# An antibody Fv against the leucine-responsive regulatory protein

The target, leucine-responsive regulatory protein from Gammaproteobacteria: MLVKRTPVWVQIELKAHNAESFARFEALVHDTPEVTECVAVGGGVDYLVKFEATTIDTYQRLIDEWLVSDVGIERYFTYIVTKTVKRPSASISIDDLAT

The starting Fv: VH: DVQLQESGPSLVKPSQTLSLTCSVTGDSSTILRWSWIRKFPGNRLEYMGYVSYEGGKYYNPSLKSRISITRDTSKNQYYLDLNSVTTEDTATYYCANWFLYYWGQGTLVTVSA VL: DIVLTQSPATLSVTPGNSVSLSCRASQSISSLLHWYQQKSHESPRLLIKYASTLESGIPSRFRGRGRGTRFRLSINSVETEDFGMYFCQQGASKPYTFGGGTKLEIK

This is the structural model for those sequences.
Amino acid sequence: MLVKRTPVWVQIELKAHNAESFARFEALVHDTPEVTECVAVGGGVDYLVKFEATTIDTYQRLIDEWLVSDVGIERYFTYIVTKTVKRPSASISIDDLAT
Amino acid sequence: DVQLQESGPSLVKPSQTLSLTCSVTGDSSTILRWSWIRKFPGNRLEYMGYVSYEGGKYYNPSLKSRISITRDTSKNQYYLDLNSVTTEDTATYYCANWFLYYWGQGTLVTVSA
Amino acid sequence: DIVLTQSPATLSVTPGNSVSLSCRASQSISSLLHWYQQKSHESPRLLIKYASTLESGIPSRFRGRGRGTRFRLSINSVETEDFGMYFCQQGASKPYTFGGGTKLEIK
């Protein structure tokens, strides 16, 4: 039986908005295996992060440990995925769409 | 408040397996990952790897297939197994959290015939 | 692996004077460098996170600076409890690595 993973999306706002603070946070993302997607965004939020964990309790441990790291998170907002409506296709590429 | 304590044998013979336990007391509800680090004679520190609460693992390539880090979340304990030890594995072994902000007191393990 | 080179290996100082310790990385690690103190028969103690952020409970006479490949730890007006080993550690790339240490000793 495969271990069930719970998708969670998180909005991240950093305390500072400079190359150093972005690199610091992005390094933490790369070191966190439970993060399966992370994008930098504009418009008042710095990042959207997708966590896949087995339980909500495990997600809470993960985000609390991120906060303890003092990486520079100002605020975060948690969105628990209840339904995946559409997934990106792994077989589509930019070249396929361009031709 | 969280406290870490290493335990295990202080003397191991060459070719045997070194086995250590990290016991965690206090509020560990904010801890996802636990690391092992060792300090050789001469003050050289080496990061050995980690295990996560979910069972995810990372091992330093320098230790290759000799290392195994496991956990028992029901006992709040984390384990280091290092196979086929030599005298070069003589060191003080520490457990720590993922970011190495909190360290145990360390336990000296001597590998000697 | 990212090599961290600490200098000097030993630093002798009279209490009350100020010192500065160096840590150099073999490639850029941004600000992902941490400083630890280790006194005899104790475990490492975190002093500085992310090159310059002072850990809670650490005296303000400790100050870290640097980014990229060059980092320094400064101690203003060294006190007798400051003698011991100091290590830098990078968190930018696995495996995480440590410098060889600087021993701070009484002159």
């Amino acid at each position: 039986m495969l271990v069930k993973r719970t998708p969670v999306w998180v909005q991240i706002e950093l305390k500072a908005h400079n190359a150093e603070s972005f690199a610091r946070f992005e390094a933490l993302v790369h070191d966190t295996p439970e993060v399966t997607e992370c994008v930098a965004v504009g418009g008042g939020v710095d990042y959207l992060v997708k966590f896949e964990a087995t339980t909500i309790d495990t997600y809470q441990r993960l985000i609390d440990e991120w906060l303890v790291s003092d990486v520079g998170i100002e605020r975060y907002f948690t969105y628990i995925v209840t339904k995946t409506v559409k997934r990106p296709s792994a077989s589509i590429s930019i070249d396929d769409l361009a031709t | 408040d969280v406290q870490l304590q290493e335990s295990g044998p202080s003397l191991v013979k060459p070719s045997q397996t070194l086995s250590l336990t990290c016991s965690v007391t206090g509020d560990s509800s904010t801890i996802l990952r636990w690391s092992w680090i060792r300090k050789f004679p001469g003050n050289r520190l080496e990061y050995m790897g980690y295990v996560s609460y979910e069972g995810g693992k990372y091992y330093n390539p320098s230790l290759k297939s000799r290392i195994s880090i496991t956990r028992d979340t029901s006992k709040n304990q984390y384990y280091l197994d290092l196979n086929s030890v030599t005298t070069e594995d003589t060191a003080t072994y520490y457990c720590a959290n993922w970011f190495l902000y909190y360290w145990g007191q360390g336990t000296l393990v001597t590998v000697s015939a | 692996d990212i090599v961290l080179t600490q200098s000097p290996a030993t630093l002798s100082v009279t209490p009350g004077n100020s010192v500065s310790l160096s840590c150099r990385a073999s490639q850029s690690i941004s600000s992902l460098l941490h400083w630890y103190q280790q006194k005899s028969h104790e475990s490492p103690r975190l002093l500085i996170k992310y090159a310059s952020t002072l850990e809670s409970g650490i005296p303000s006479r400790f100050r870290g600076r640097g980014r990229g490949t060059r980092f320094r730890l400064s101690i203003n007006s060294v006190e007798t409890e400051d003698f011991g080993m100091y290590f830098c550690q990078q968190g930018a790339s696995k495996p995480y690595t440590f410098g060889g240490g600087t021993k701070l000793e009484i002159k």

The site spanned two helical stretches, Glu20 to Asp31 and Asp57 to Ser69, with neighbouring loops carrying Glu34, Thr54 and Asp70. Target residues have no prefix, while H: and L: mark the binder's heavy and light chains, each numbered sequentially. All structures were modelled, so every binding effect is a prediction. Each step was compared with the reference, the best design up to that point.

## The heavy-chain loops and the Asp70 edge

Step 1 made H:Ser29→Asn in CDR-H1, and predicted affinity turned out essentially unchanged. Serine had only brushed Arg61, whereas asparagine formed a backbone hydrogen bond with it. Contacts lost elsewhere, including H:Thr30 against Asp64, may have offset that gain.

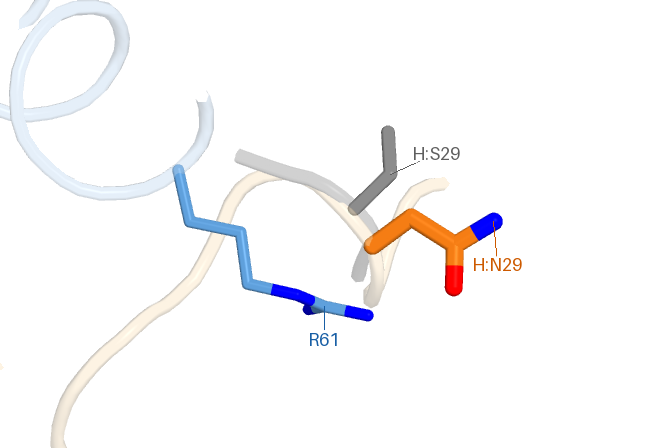
H:Ser29→Asn beside Arg61, with the old side chain gray, the new one orange and target residues blue. Only one of the repeated predictions is pictured each time, with dashes for its possible hydrogen bonds; the text goes by what most predictions agree on, which may be fewer bonds.

Once L:Lys49→Gln was made in step 2, the modelled interaction was severely undermined. This framework lysine had rested against Asp70 and formed a salt bridge with it. The variant had no reliable pose, which suggests that neutral glutamine could not replace the charge pairing.

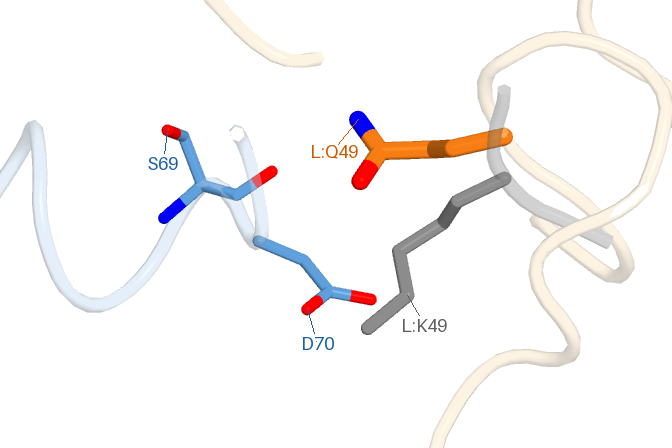
L:Lys49→Gln near Ser69 and Asp70.

Step 3 paired H:Tyr53→Leu in CDR-H2 with L:Tyr50→Ile in CDR-L2: probably a major impairment. The heavy-chain tyrosine had lain against Arg61, and the light-chain one against Arg24, Asp70 and Val71. No dependable pose emerged. Flat rings stack well on arginine, but either loss could have been responsible.

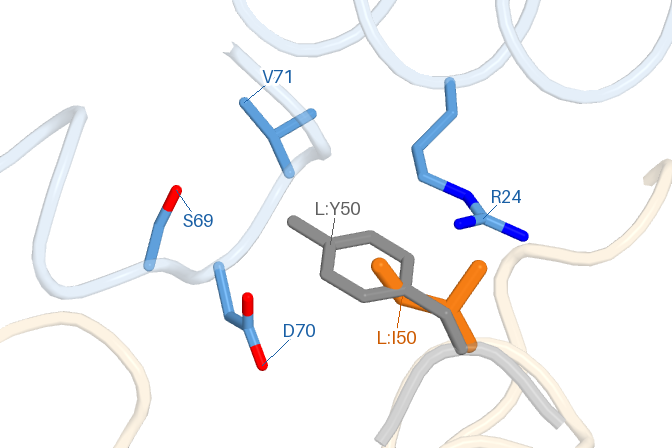
L:Tyr50→Ile, overlaid on the earlier pose, with Arg24, Ser69, Asp70 and Val71.

With H:Ile31→Asn in CDR-H1 and H:Gly56→Ile in CDR-H2, step 4 left the predicted hold about the same. H:31 lost its backbone hydrogen bond to Arg61 and only grazed Glu65. H:56, previously without steady contact, now met Pro33 and Glu34, perhaps in compensation.

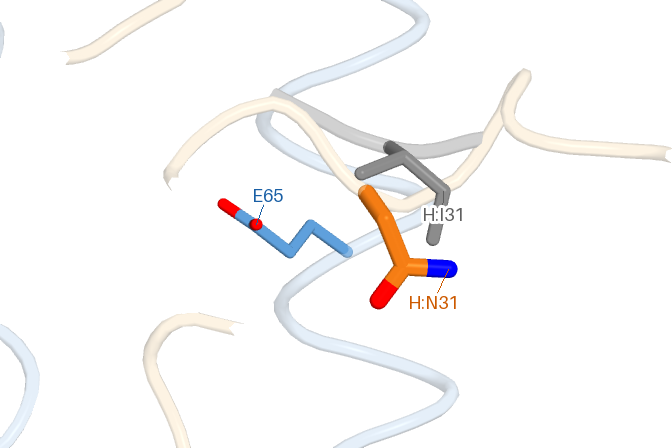
H:Ile31→Asn near Glu65.

In step 5, computed affinity following L:Thr53→Ile in CDR-L2 came out level. Isoleucine leaned on Asp70, which threonine had scarcely reached, while contacts with Val68 and Glu20 slipped elsewhere. A hydrocarbon side chain probably had little to offer a carboxylate.

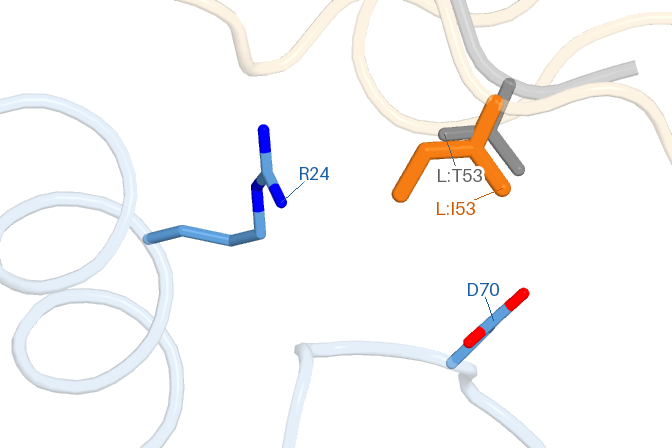
L:Thr53→Ile with Arg24 and Asp70.

## The two helical faces

Once step 6 introduced L:Leu32→Tyr in CDR-L1, the predicted interaction was greatly weakened. Leucine had sat against Ala27, and the tyrosine variant could not be placed with confidence. The larger ring may not have fitted so close to the helix.

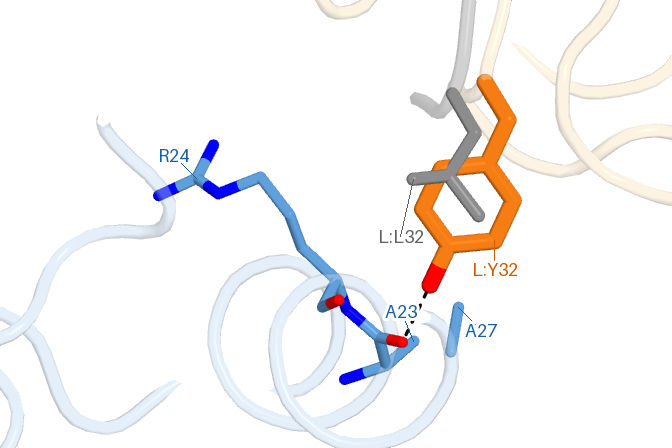
L:Leu32→Tyr facing Ala23, Arg24 and Ala27.

Step 7 tried H:Tyr53→Trp in CDR-H2: a probable wash. Tryptophan lay against Arg61 as tyrosine had, with a few contacts exchanged elsewhere. Either aromatic ring apparently served, and extra size brought no advantage.

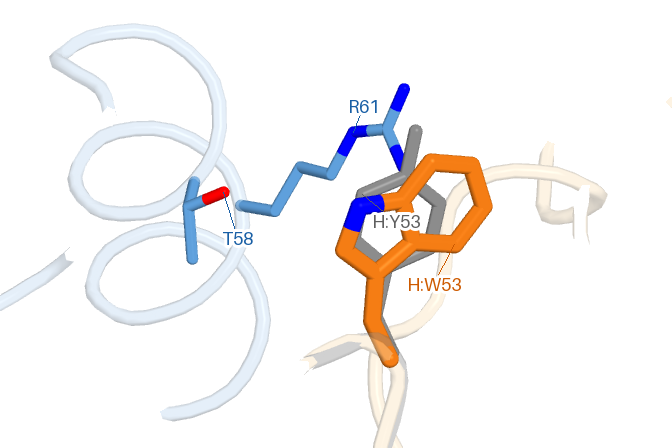
H:Tyr53→Trp with Thr58 and Arg61.

With L:Ser30→Met in CDR-L1, in step 8, the modelled hold loosened. Serine had skimmed Glu20 and Ala23, and methionine packed against both, plus Ala19. However, CDR-H1 lost its backbone hydrogen bonds to Arg61 and its contact with Asp64. Added bulk at one edge may have shifted the Fv away from the other.

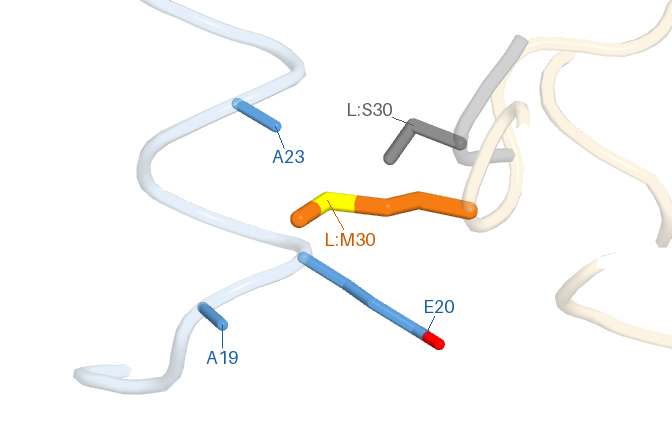
L:Ser30→Met with Ala19, Glu20 and Ala23.

In step 9, predicted affinity following H:Glu54→Asp in CDR-H2 and H:Trp98→Gly in CDR-H3 was roughly unchanged. The shorter acid still touched Thr54 and Thr58 but hydrogen-bonded only to Thr54. Tryptophan had covered Leu28, Asp31, Thr32, Glu65 and Trp66, whereas glycine hardly reached Glu65. The contacts did not explain why so large a loss was tolerated.

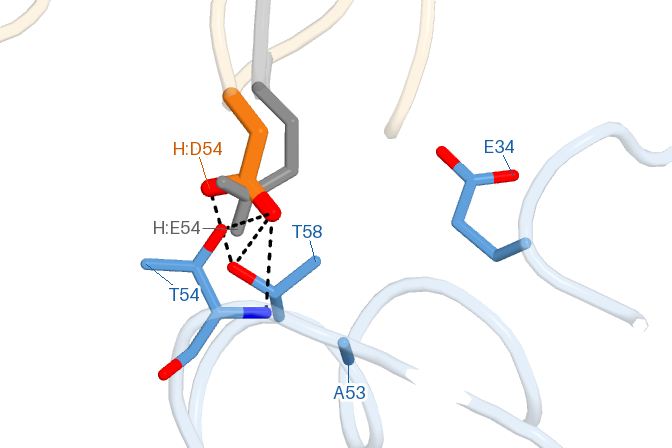
H:Glu54→Asp among Glu34, Ala53, Thr54 and Thr58.

Once step 10 combined H:Leu32→Ile in CDR-H1 with L:Leu32→Arg in CDR-L1, the computed interaction was weakened. The heavy-chain leucine had touched Leu62 and made a backbone hydrogen bond with Glu65, while the light-chain one had met Ala27. With no trustworthy pose, this step alone could not separate the edits.

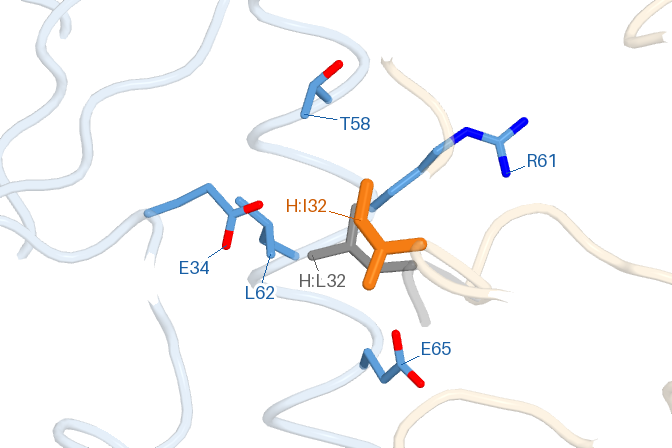
H:Leu32→Ile with Glu34, Thr58, Arg61, Leu62 and Glu65.

Step 11 joined L:Ser31→Gly in CDR-L1 to L:Gly91→Asp in CDR-L3: a probable impairment. Serine's hydrogen bonds to Glu20 and Arg24 vanished, and several heavy-chain contacts with Arg61 went too. The new aspartate just reached Asp31, where glycine had made no steady contact, so repulsion between the acids may have contributed.

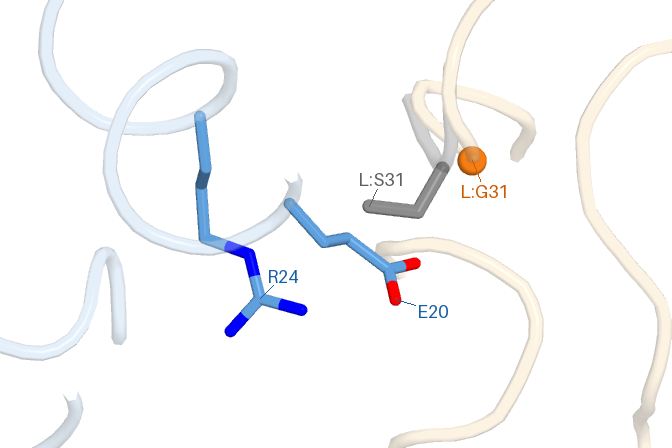
L:Ser31→Gly near Glu20 and Arg24.

With H:Leu32→Ile and L:Ser31→Ala in step 12, the expected hold stayed about the same. Isoleucine kept leucine's contacts and added Thr58 and Arg61. Alanine still touched Glu20 but gave up both hydrogen bonds. This tolerance cast suspicion on L:Arg32 in step 10, and on glycine's flexibility or L:Asp91 in step 11, without proving either case.

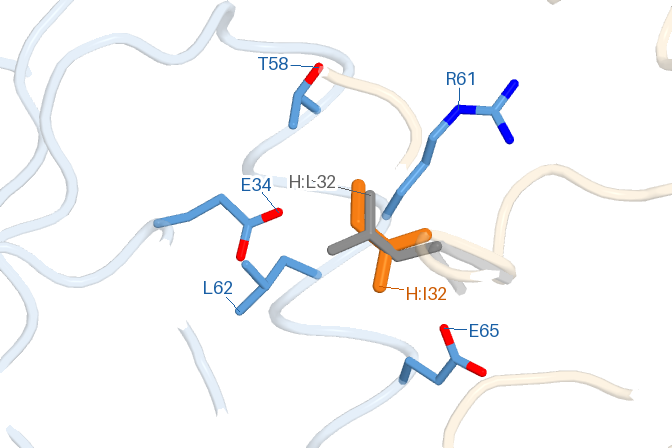
H:Leu32→Ile amid Glu34, Thr58, Arg61, Leu62 and Glu65.

## Around Glu34 and Asp31

In step 13, predicted affinity following H:Leu32→Tyr and H:Glu54→Asp turned out higher, and both edits entered the reference. Tyrosine kept the Leu62 contact, spread across Glu34, Thr58, Arg61 and Glu65, and hydrogen-bonded to Glu34. The aspartate held Thr58 but released Thr54, while H:Arg33 moved its salt bridge from Glu34 to Glu65. A ring with a polar tip plausibly suited this mixed surface, although neither edit was tested alone.

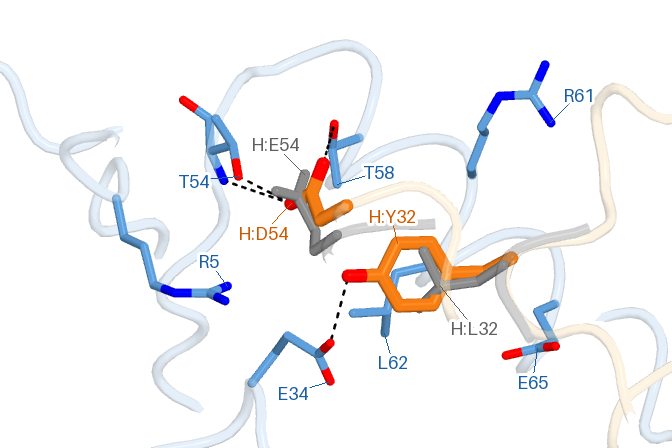
H:Leu32→Tyr and H:Glu54→Asp with Arg5, Glu34, Thr54, Thr58, Arg61, Leu62 and Glu65.

Once H:Arg33→Lys was made in CDR-H1 in step 14, the modelled interaction was strengthened, and this variant became the reference. Arginine had formed a salt bridge with Glu65 and a hydrogen bond to the Asp31 backbone. Lysine paired with Glu34 instead, keeping the backbone hydrogen bond with Glu65, which also gained H:Asn97 as a partner. The slimmer cation may have fitted better beside H:Tyr32, even though H:Asp54 now lay near the like-charged Glu34.

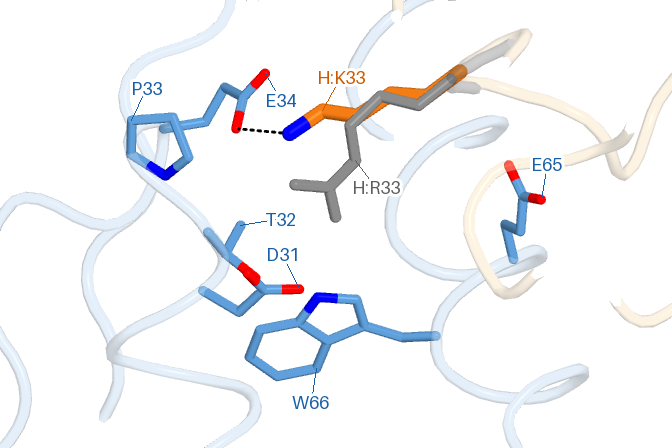
H:Arg33→Lys with Asp31, Thr32, Pro33, Glu34, Glu65 and Trp66.

Step 15 made H:Tyr50→Phe and H:Asp54→Ser, both in CDR-H2: probably a severe impairment. Phenylalanine settled against Pro33, which tyrosine had only brushed. Serine replaced the clash of charges with a hydrogen bond to Glu34, but left Thr54 and Thr58. H:Lys33 switched to Glu65, and H:Asn97 lost its bond there. That rearrangement may have outweighed the local relief, though either edit could have caused it.

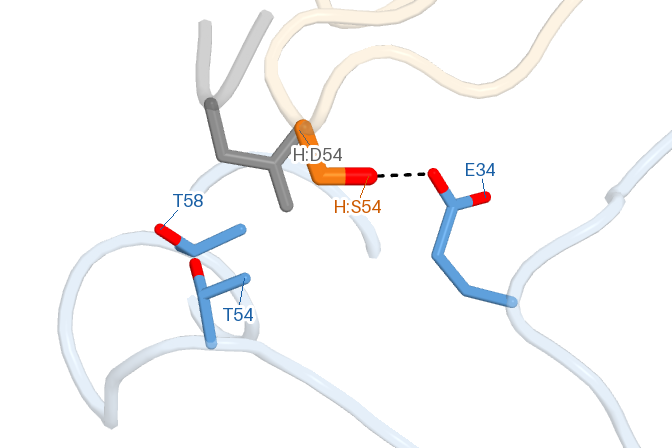
H:Asp54→Ser with Glu34, Thr54 and Thr58.

With H:Tyr102→Met in CDR-H3 and L:Lys94→Thr in CDR-L3, in step 16, the predicted hold loosened sharply. Methionine lost tyrosine's contact with Val68, and neighbouring H:Tyr101 let go of Ser69. Threonine scarcely reached Asp31, where lysine had made a salt bridge and a hydrogen bond to the backbone. Both losses plausibly mattered, but their shares were unresolved.

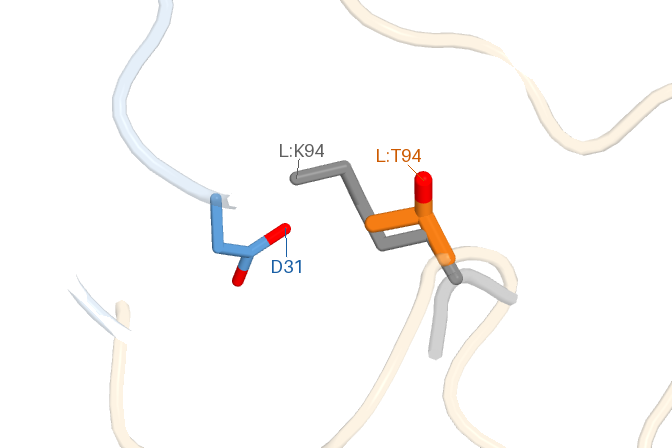
L:Lys94→Thr near Asp31.

## The whole interface

The best design came from step 14 and carried H:Leu32→Tyr, H:Arg33→Lys and H:Glu54→Asp. It was predicted to bind far better than the start, with a confidently modelled interface.

Its sequence: VH: DVQLQESGPSLVKPSQTLSLTCSVTGDSSTIYKWSWIRKFPGNRLEYMGYVSYDGGKYYNPSLKSRISITRDTSKNQYYLDLNSVTTEDTATYYCANWFLYYWGQGTLVTVSA VL: DIVLTQSPATLSVTPGNSVSLSCRASQSISSLLHWYQQKSHESPRLLIKYASTLESGIPSRFRGRGRGTRFRLSINSVETEDFGMYFCQQGASKPYTFGGGTKLEIK

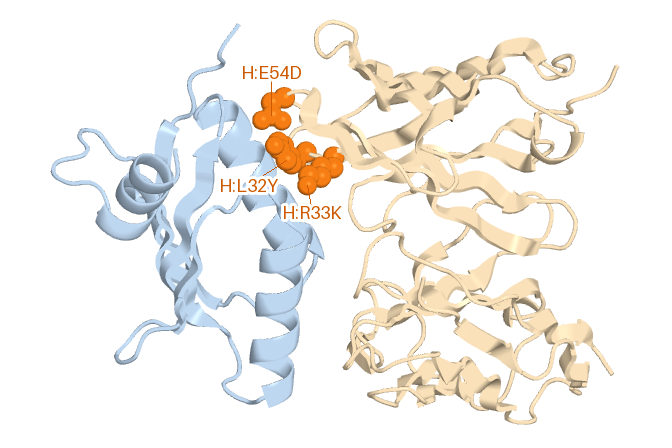
The final complex, with the target pale blue, the binder pale orange and side chains differing from the start as orange spheres.

On this acid-rich site, the predictions favored well-placed lysines: L:Lys49 at Asp70, H:Lys33 at Glu34 and, less certainly, L:Lys94 at Asp31. They also favored a compact hydrophobic side chain at L:32 against Ala27, and tyrosine or tryptophan at H:53 against Arg61. Edits made in pairs supported H:Tyr32 reaching from Leu62 to Glu34, an acid at H:54 beside Thr54 and Thr58, L:Tyr50 against Arg24, and H:Tyr102 against Val68.

The predictions argued against neutralizing L:49, adding bulk at L:30 or L:32 and, tentatively, placing an acid at L:91 near Asp31. Extra local contact seldom sufficed, and the favored design combined it with charge pairing while preserving the backbone hydrogen bonds to Arg61.